Student: The target is chemotaxis protein CheW from a Methylobacteriaceae bacterium: MLFLLFRLGDDCYALDCARVVEILPLLAIKKMLQAPPGIAGMLNYHGSLVPIVDLSEVALGRPAEARLSTRIVLARHGEEGREPTLFGMIAENATETLRCEPADFEFREGASNAHPGPLLAGPHGPVQRMDISGLLPASVNAFLSGQPAVR

The starting minibinder is: MSDEDFKEKEYYLILQLINIDDPDDYDVDVELVKSLEELEKVIEEYKKNNKGYRIIVYLGQKYKDGLLPNFEKIEDIEN

The two are predicted to dock like this:
Amino acid sequence: MLFLLFRLGDDCYALDCARVVEILPLLAIKKMLQAPPGIAGMLNYHGSLVPIVDLSEVALGRPAEARLSTRIVLARHGEEGREPTLFGMIAENATETLRCEPADFEFREGASNAHPGPLLAGPHGPVQRMDISGLLPASVNAFLSGQPAVR
Amino acid sequence: MSDEDFKEKEYYLILQLINIDDPDDYDVDVELVKSLEELEKVIEEYKKNNKGYRIIVYLGQKYKDGLLPNFEKIEDIEN
């Protein structure tokens, strides 16, 4: 399987590339005044308005850094039995992929509980498999599921 | 970029339009292009239709079976 690597602070994450629609540069996006915290704004993608989440804002409480390696990752968001919706994620250092099997991720048990969950030894240190719905606040997940792409 | 490049790669424009008098007013459009002539026509149409905007244009390219794009900024003007 192919995974997109990205960073949240000092930690590296892997997103299943099967969920990725497109990777864009970090662009200015249209802000939404009444969106939940963590929604950075909207992007007009092929005539459809696509909500954009700032992953660093959600996970770290700070905006993503505006670097050349910061990208907007367009992905599918959806629950079983529903039409998937399109959304975007601002992700730092989203410039590298990793080919591995899901079973190559191993739980690390030990004295530290700082990072419970499956990890893999990546090219630049430990990599955690990302669960998009598990990472996002419930308000953000509800917003993404309740908003059609054309809004 | 050659005709053979368009067989193996997708090329697209990312056009960022920033209102000069209201920098919080952003628009971004994405346009697939199939030739150098089409690329030039799209850019000229955006300049014609978007007076009062800063126009930033990126050329994106990726292999049709690939995921990781390359981006090159090809235009940045106050229109």

Tutor: Every structure and binding outcome we discuss is a computed prediction, not a measurement.

Student: The first trial changes the binder's valine 28 to phenylalanine, tyrosine 58 to leucine and lysine 62 to phenylalanine. What do the old residues touch?

Tutor: That is unknown, because the starting design has no reliable placement on CheW. The changes are predicted to weaken binding, though the variant's placement is also uncertain. The start remains the parent, the best design so far.

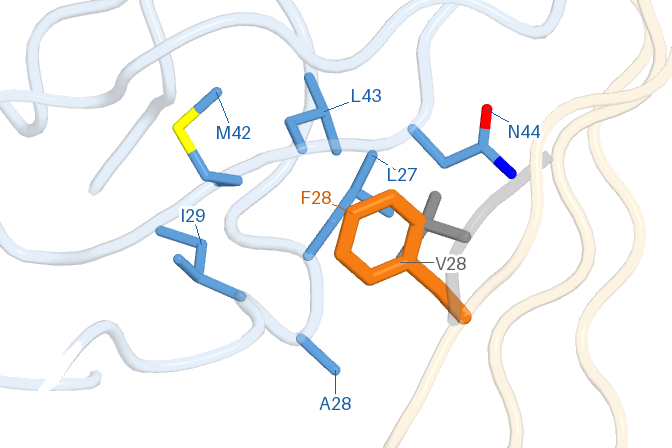
Valine 28 to phenylalanine near target Leu27, Leu43 and Asn44, with the old side chain gray, the new one orange and target residues blue. Only one of the repeated predictions is pictured each time, with dashes for its possible hydrogen bonds; a bond that most other predictions lack is treated as absent in the text.

Student: What about tyrosine 26 to phenylalanine, tyrosine 58 to histidine and leucine 67 to arginine?

Tutor: Predicted binding is essentially unchanged. There is still no trustworthy pose, and the parent stays.

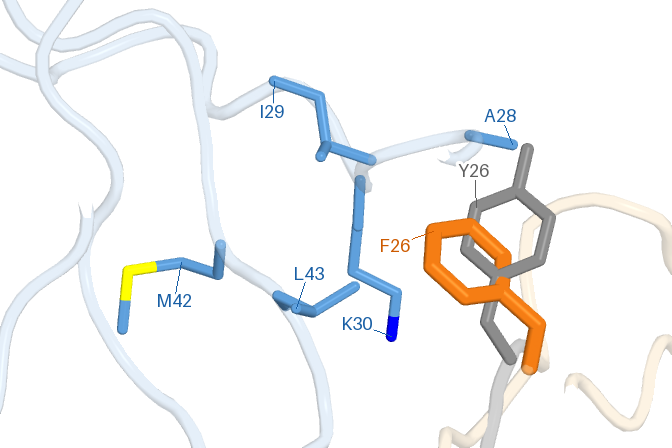
Tyrosine 26 to phenylalanine, overlaid near target Ala28, Ile29 and Lys30.

Student: And isoleucine 14 to aspartate, leucine 68 to glutamine and phenylalanine 71 to leucine?

Tutor: These are predicted to impair binding and are dropped. Losing hydrophobic surface could matter, but without a dependable pose that is a guess.

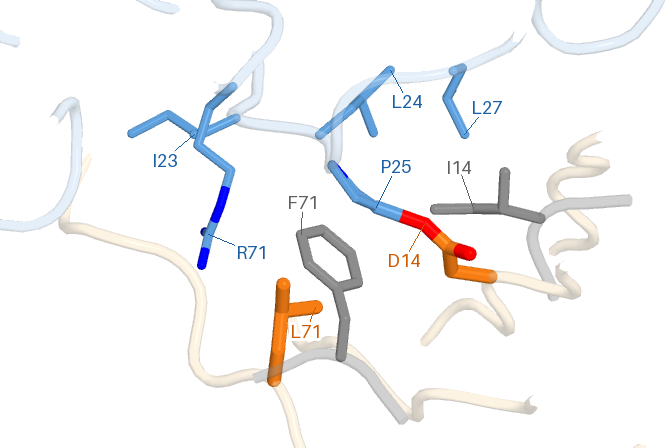
Isoleucine 14 to aspartate and phenylalanine 71 to leucine near target Ile23, Leu24 and Pro25.

Student: Suppose we change isoleucine 14 to valine, proline 69 to valine and phenylalanine 71 to tyrosine.

Tutor: Predicted binding stays about level. The binder still finds no definite site, and nothing is kept.

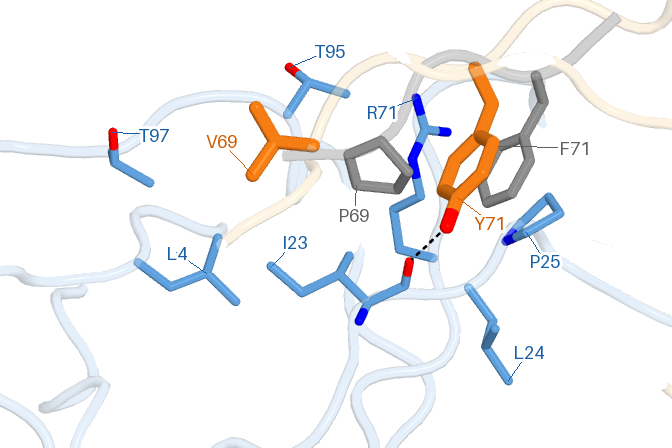
Phenylalanine 71 to tyrosine and proline 69 to valine near target Ile23, Pro25 and Arg71.

Student: How about valine 28 to alanine, leucine 67 to glycine and proline 69 to serine?

Tutor: The set is predicted to be harmless but no help, so the parent stands. With both placements uncertain, this doesn't show that those side chains are dispensable.

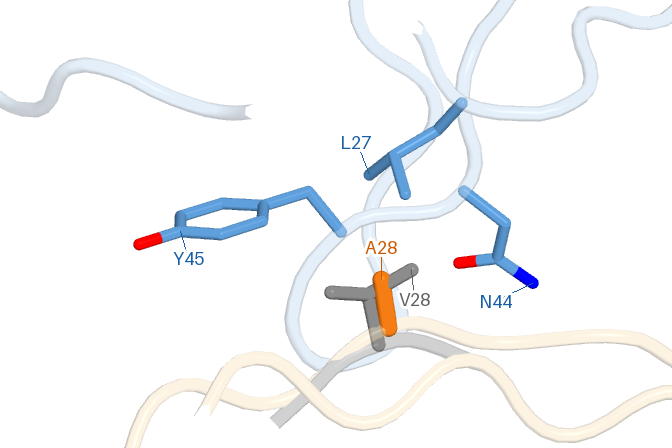
Valine 28 to alanine, overlaid near target Leu27, Asn44 and Tyr45.

Student: Next come isoleucine 14 to leucine, lysine 62 to asparagine and phenylalanine 71 to arginine.

Tutor: Predicted binding is reduced, and we leave them behind. No credible interface emerges to explain why.

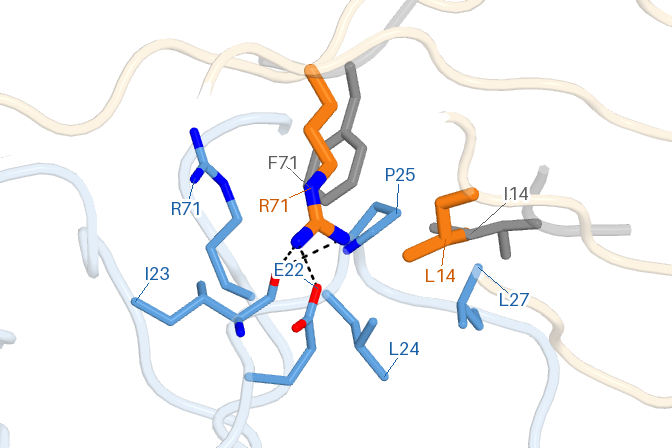
Phenylalanine 71 to arginine and isoleucine 14 to leucine near target Leu24, Pro25 and Arg71.

Student: What of leucine 15 to isoleucine, glutamine 16 to arginine and tyrosine 26 to phenylalanine?

Tutor: They are predicted to strengthen binding greatly, and this becomes the parent. A clear pose appears, with binder Phe26 against target Ala28 and its backbone hydrogen-bonded to target Lys30. Binder Ile15 and Arg16 make no lasting contact. Removing the hydroxyl may suit that nonpolar spot, but the same change brought no gain in the second trial's combination, so it cannot take sole credit.

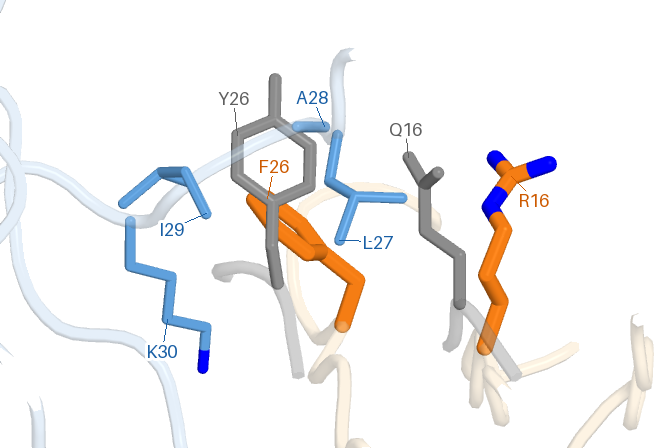
Tyrosine 26 to phenylalanine and glutamine 16 to arginine near target Leu27, Ala28 and Lys30.

Student: Now phenylalanine 26 to tyrosine, leucine 32 to lysine and proline 69 to isoleucine. Besides Phe26's contacts, Leu32 lies against target Tyr45 and His46, its backbone bonding to the latter, and Pro69 meets target Ile23. What happens?

Tutor: Predicted binding is sharply reduced, and the pose becomes unreliable. Disturbing several nonpolar contacts together may be the cause. The parent stays.

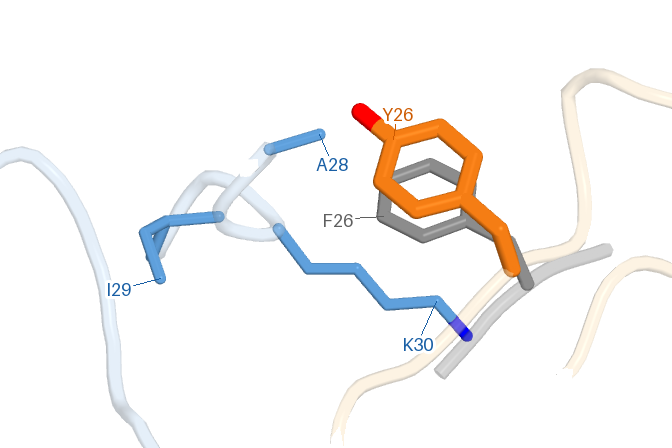
Phenylalanine 26 to tyrosine, overlaid near target Ala28, Ile29 and Lys30.

Student: And leucine 68 to glycine alone? That loop leucine rests on target Thr95, Glu96 and Thr97.

Tutor: It is predicted to be very harmful, leaving no clear pose, so we keep leucine. Glycine removes the side chain and loosens the backbone, which probably costs the loop its hold on that edge of the target.

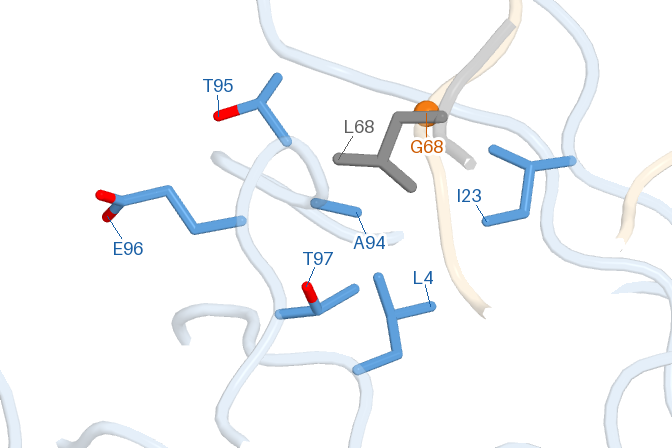
Leucine 68 to glycine near target Thr95, Glu96 and Thr97.

Student: Consider isoleucine 14 to valine, aspartate 27 to proline and tyrosine 58 to phenylalanine. Ile14, on the first strand, touches target Pro25 and Leu27; the others have no persistent contact.

Tutor: Predicted binding is greatly improved, and all three carry forward. The binder shifts: Val14 meets target Leu24 and Pro25, Phe58 meets Pro25, and Pro27 meets Asn44. Binder Arg16 now bonds to the backbone of target Ala28, while binder Val28 pairs backbones with target Asn44 and touches Tyr45. Binder Tyr12 loses its packing on target Glu22 and Leu24, and Phe26 its bond to Lys30. Better hydrophobic fit and strand pairing plausibly outweigh those losses, though no single change is isolated.

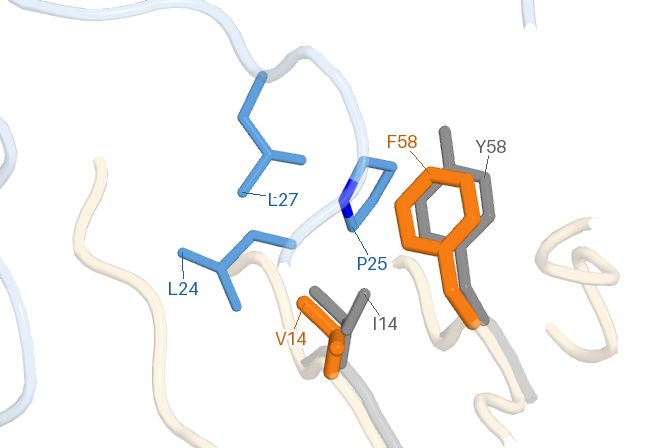
Isoleucine 14 to valine and tyrosine 58 to phenylalanine, overlaid near target Leu24, Pro25 and Leu27.

Student: What about leucine 32 to proline? In the shifted pose, this second-strand residue has no regular target contact.

Tutor: That is predicted to improve binding, giving a new parent. Pro32 stays off the target too, but binder Phe58 gains contact with target Leu27. Proline may subtly reshape the strand; its own contacts don't explain the result.

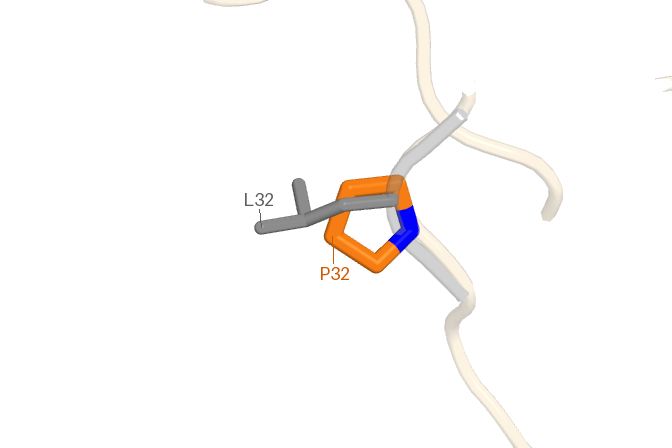
Leucine 32 to proline, with no target residue close enough to draw.

Student: Then proline 27 to aspartate, glutamine 61 to lysine and tyrosine 63 to proline? Pro27 touches target Asn44, Gln61 has no stable partner, and Tyr63 nestles among target Leu2, Cys17, Val20, Ile23 and Thr97.

Tutor: Together they are predicted to weaken binding severely and are discarded. Asp27 keeps the Asn44 contact and bonds to the backbone of target His46 and Gly47, but Lys61 and Pro63 engage nothing steadily. Binder Arg16 and Asp65 lose their bonds to the target backbone, and Phe58 leaves target Leu27 as Arg16 meets it. I suspect that new polar bonds cannot repay the loss of a ring in a largely hydrophobic patch.

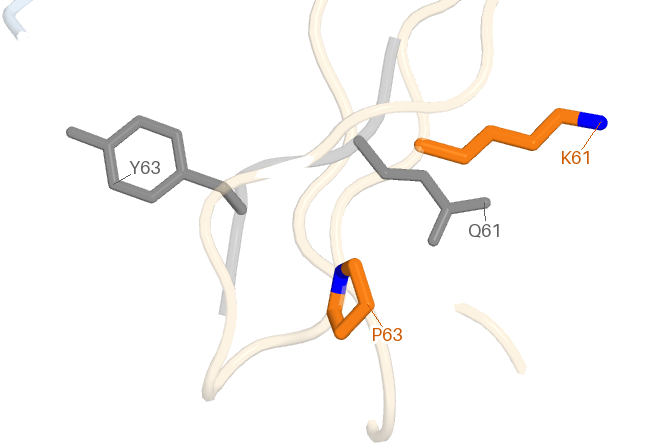
Tyrosine 63 to proline and glutamine 61 to lysine, overlaid, with no target residue close enough to draw.

Student: How does phenylalanine 71 to valine fare? This loop residue spans target Ile23, Leu24, Pro25 and Arg71.

Tutor: Predicted binding is much reduced, so phenylalanine stays. Valine reaches only Pro25. Binder Tyr63 also loses target Ile23, and binder Lys64 and Asp65 lose hydrogen bonds to target Thr97 and Arg99. The broad ring seems to anchor the whole loop.

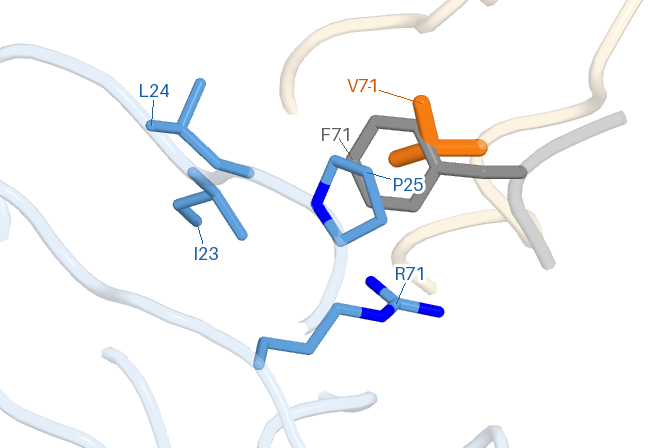
Phenylalanine 71 to valine near target Ile23, Leu24, Pro25 and Arg71.

Student: Take valine 14 to isoleucine, asparagine 70 to glutamate and phenylalanine 71 to tyrosine. Val14 and Phe71 share target Leu24 and Pro25, while Asn70 only grazes target Leu68 and Arg71.

Tutor: This is predicted to impair binding heavily, with no convincing pose left, and the parent holds. An added methyl group and hydroxyl might crowd the shared patch, but the new charge could also be responsible.

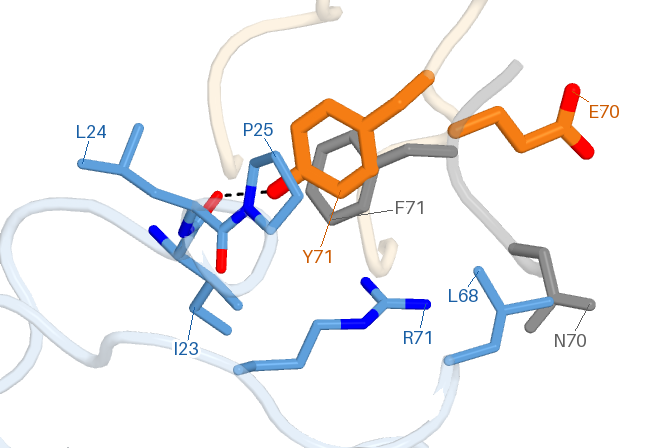
Phenylalanine 71 to tyrosine and asparagine 70 to glutamate near target Pro25, Leu68 and Arg71.

Student: What about arginine 16 to glutamine, phenylalanine 26 to tyrosine and leucine 68 to glycine? Arg16 bonds to target Ala28's backbone, and Phe26 covers target Ala28, Ile29 and Lys30. Leu68 touches target Thr95 and Thr97, pairing backbones with Thr95.

Tutor: The combination is predicted to be very harmful and isn't kept. Gln16 preserves the Ala28 bond and adds packing. Tyr26 moves toward target Leu43 and Asn44, bonding to Met42's backbone, and binder Asp24 gains a salt bridge to target Lys30. But Gly68 disengages, binder Pro27 leaves target Asn44, and binder Val28 leaves target Leu43 and Tyr45. Glycine is a likely contributor, given its earlier effect alone.

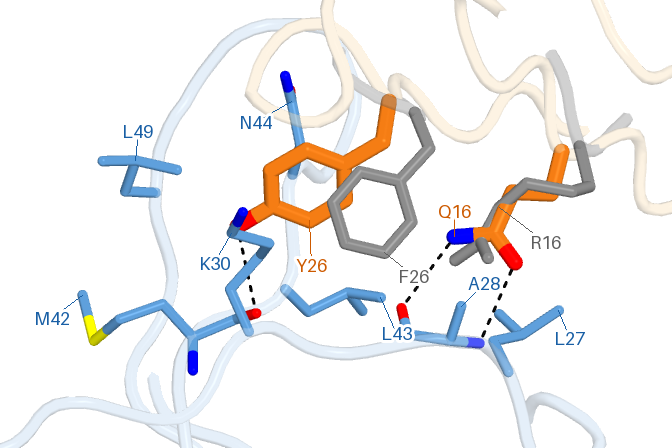
Phenylalanine 26 to tyrosine and arginine 16 to glutamine near target Ala28, Lys30 and Met42.

Student: And valine 28 to glutamate, leucine 68 to tryptophan and asparagine 70 to leucine? Val28 sits against target Leu27, Leu43 and Tyr45, pairing backbones with Asn44 and His46. The other two have the contacts we just saw.

Tutor: Predicted binding is far weaker and the placement turns uncertain, so the parent remains. Burying a charge among hydrophobic residues is probably costly, and tryptophan may be too bulky, but the effects can't be separated.

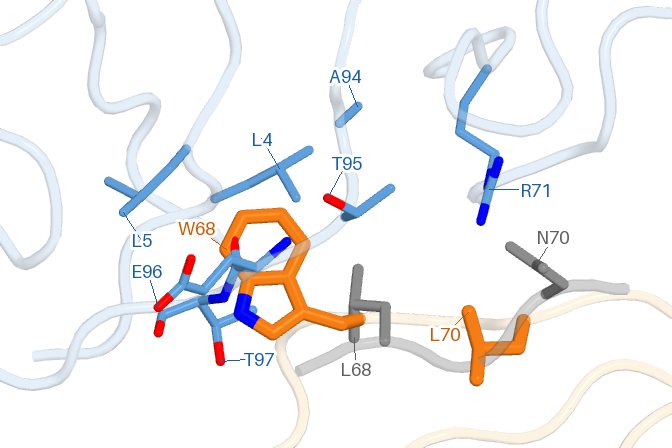
Leucine 68 to tryptophan and asparagine 70 to leucine, overlaid near target Arg71, Thr95 and Thr97.

Student: What follows from arginine 16 to methionine, aspartate 24 to glutamine and phenylalanine 71 to leucine? Arg16 has its Ala28 bond, Asp24 just brushes target Lys30, and Phe71 covers the patch around target Pro25.

Tutor: They are predicted to weaken binding greatly, leaving no reliable pose, and are dropped. Methionine cannot donate that hydrogen bond and leucine lacks the broad ring; either could contribute.

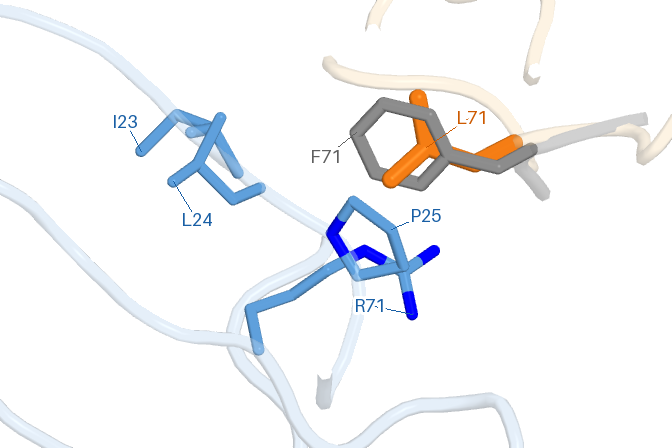
Phenylalanine 71 to leucine near target Ile23, Leu24, Pro25 and Arg71.

Student: Which design is best overall?

Tutor: The parent from the eleventh trial, carrying Val14, Ile15, Arg16, Phe26, Pro27, Pro32 and Phe58. Its interface is confidently modelled, and predicted binding is far better than at the start: MSDEDFKEKEYYLVIRLINIDDPDDFPVDVEPVKSLEELEKVIEEYKKNNKGYRIIVFLGQKYKDGLLPNFEKIEDIEN

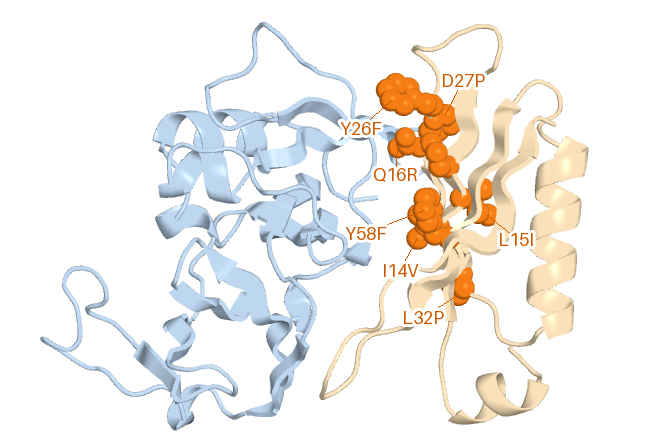
The final complex, with the target pale blue, the binder pale orange and side chains that differ from the start as orange spheres.

Student: So what does this target want from a binder?

Tutor: The predictions favor hydrophobic packing framed by backbone hydrogen bonds. The target's stretch from Ile23 to Leu27 is covered by a compact valine at binder position 14 and phenylalanines at 58 and 71. Binder Tyr63 fills the patch around target Leu2 and Val20, and Phe26 lies along target Ala28 to Lys30. Binder Val28 supplies a small nonpolar side chain and pairs with the target backbone at Asn44 and His46, while binder Gly66 and Leu68 pair with target Thr97 and Thr95. Position 16 appears to suit a hydrogen-bond donor, and proline at 32 seems to help indirectly.

Above all, the predictions argue against shrinking binder Phe71 to valine or Leu68 to glycine, each tested alone. More tentatively, since these came in combinations, avoid charge at 28, losing the ring at 63, tryptophan at 68, and hydroxyls on the rings at 26 and 71.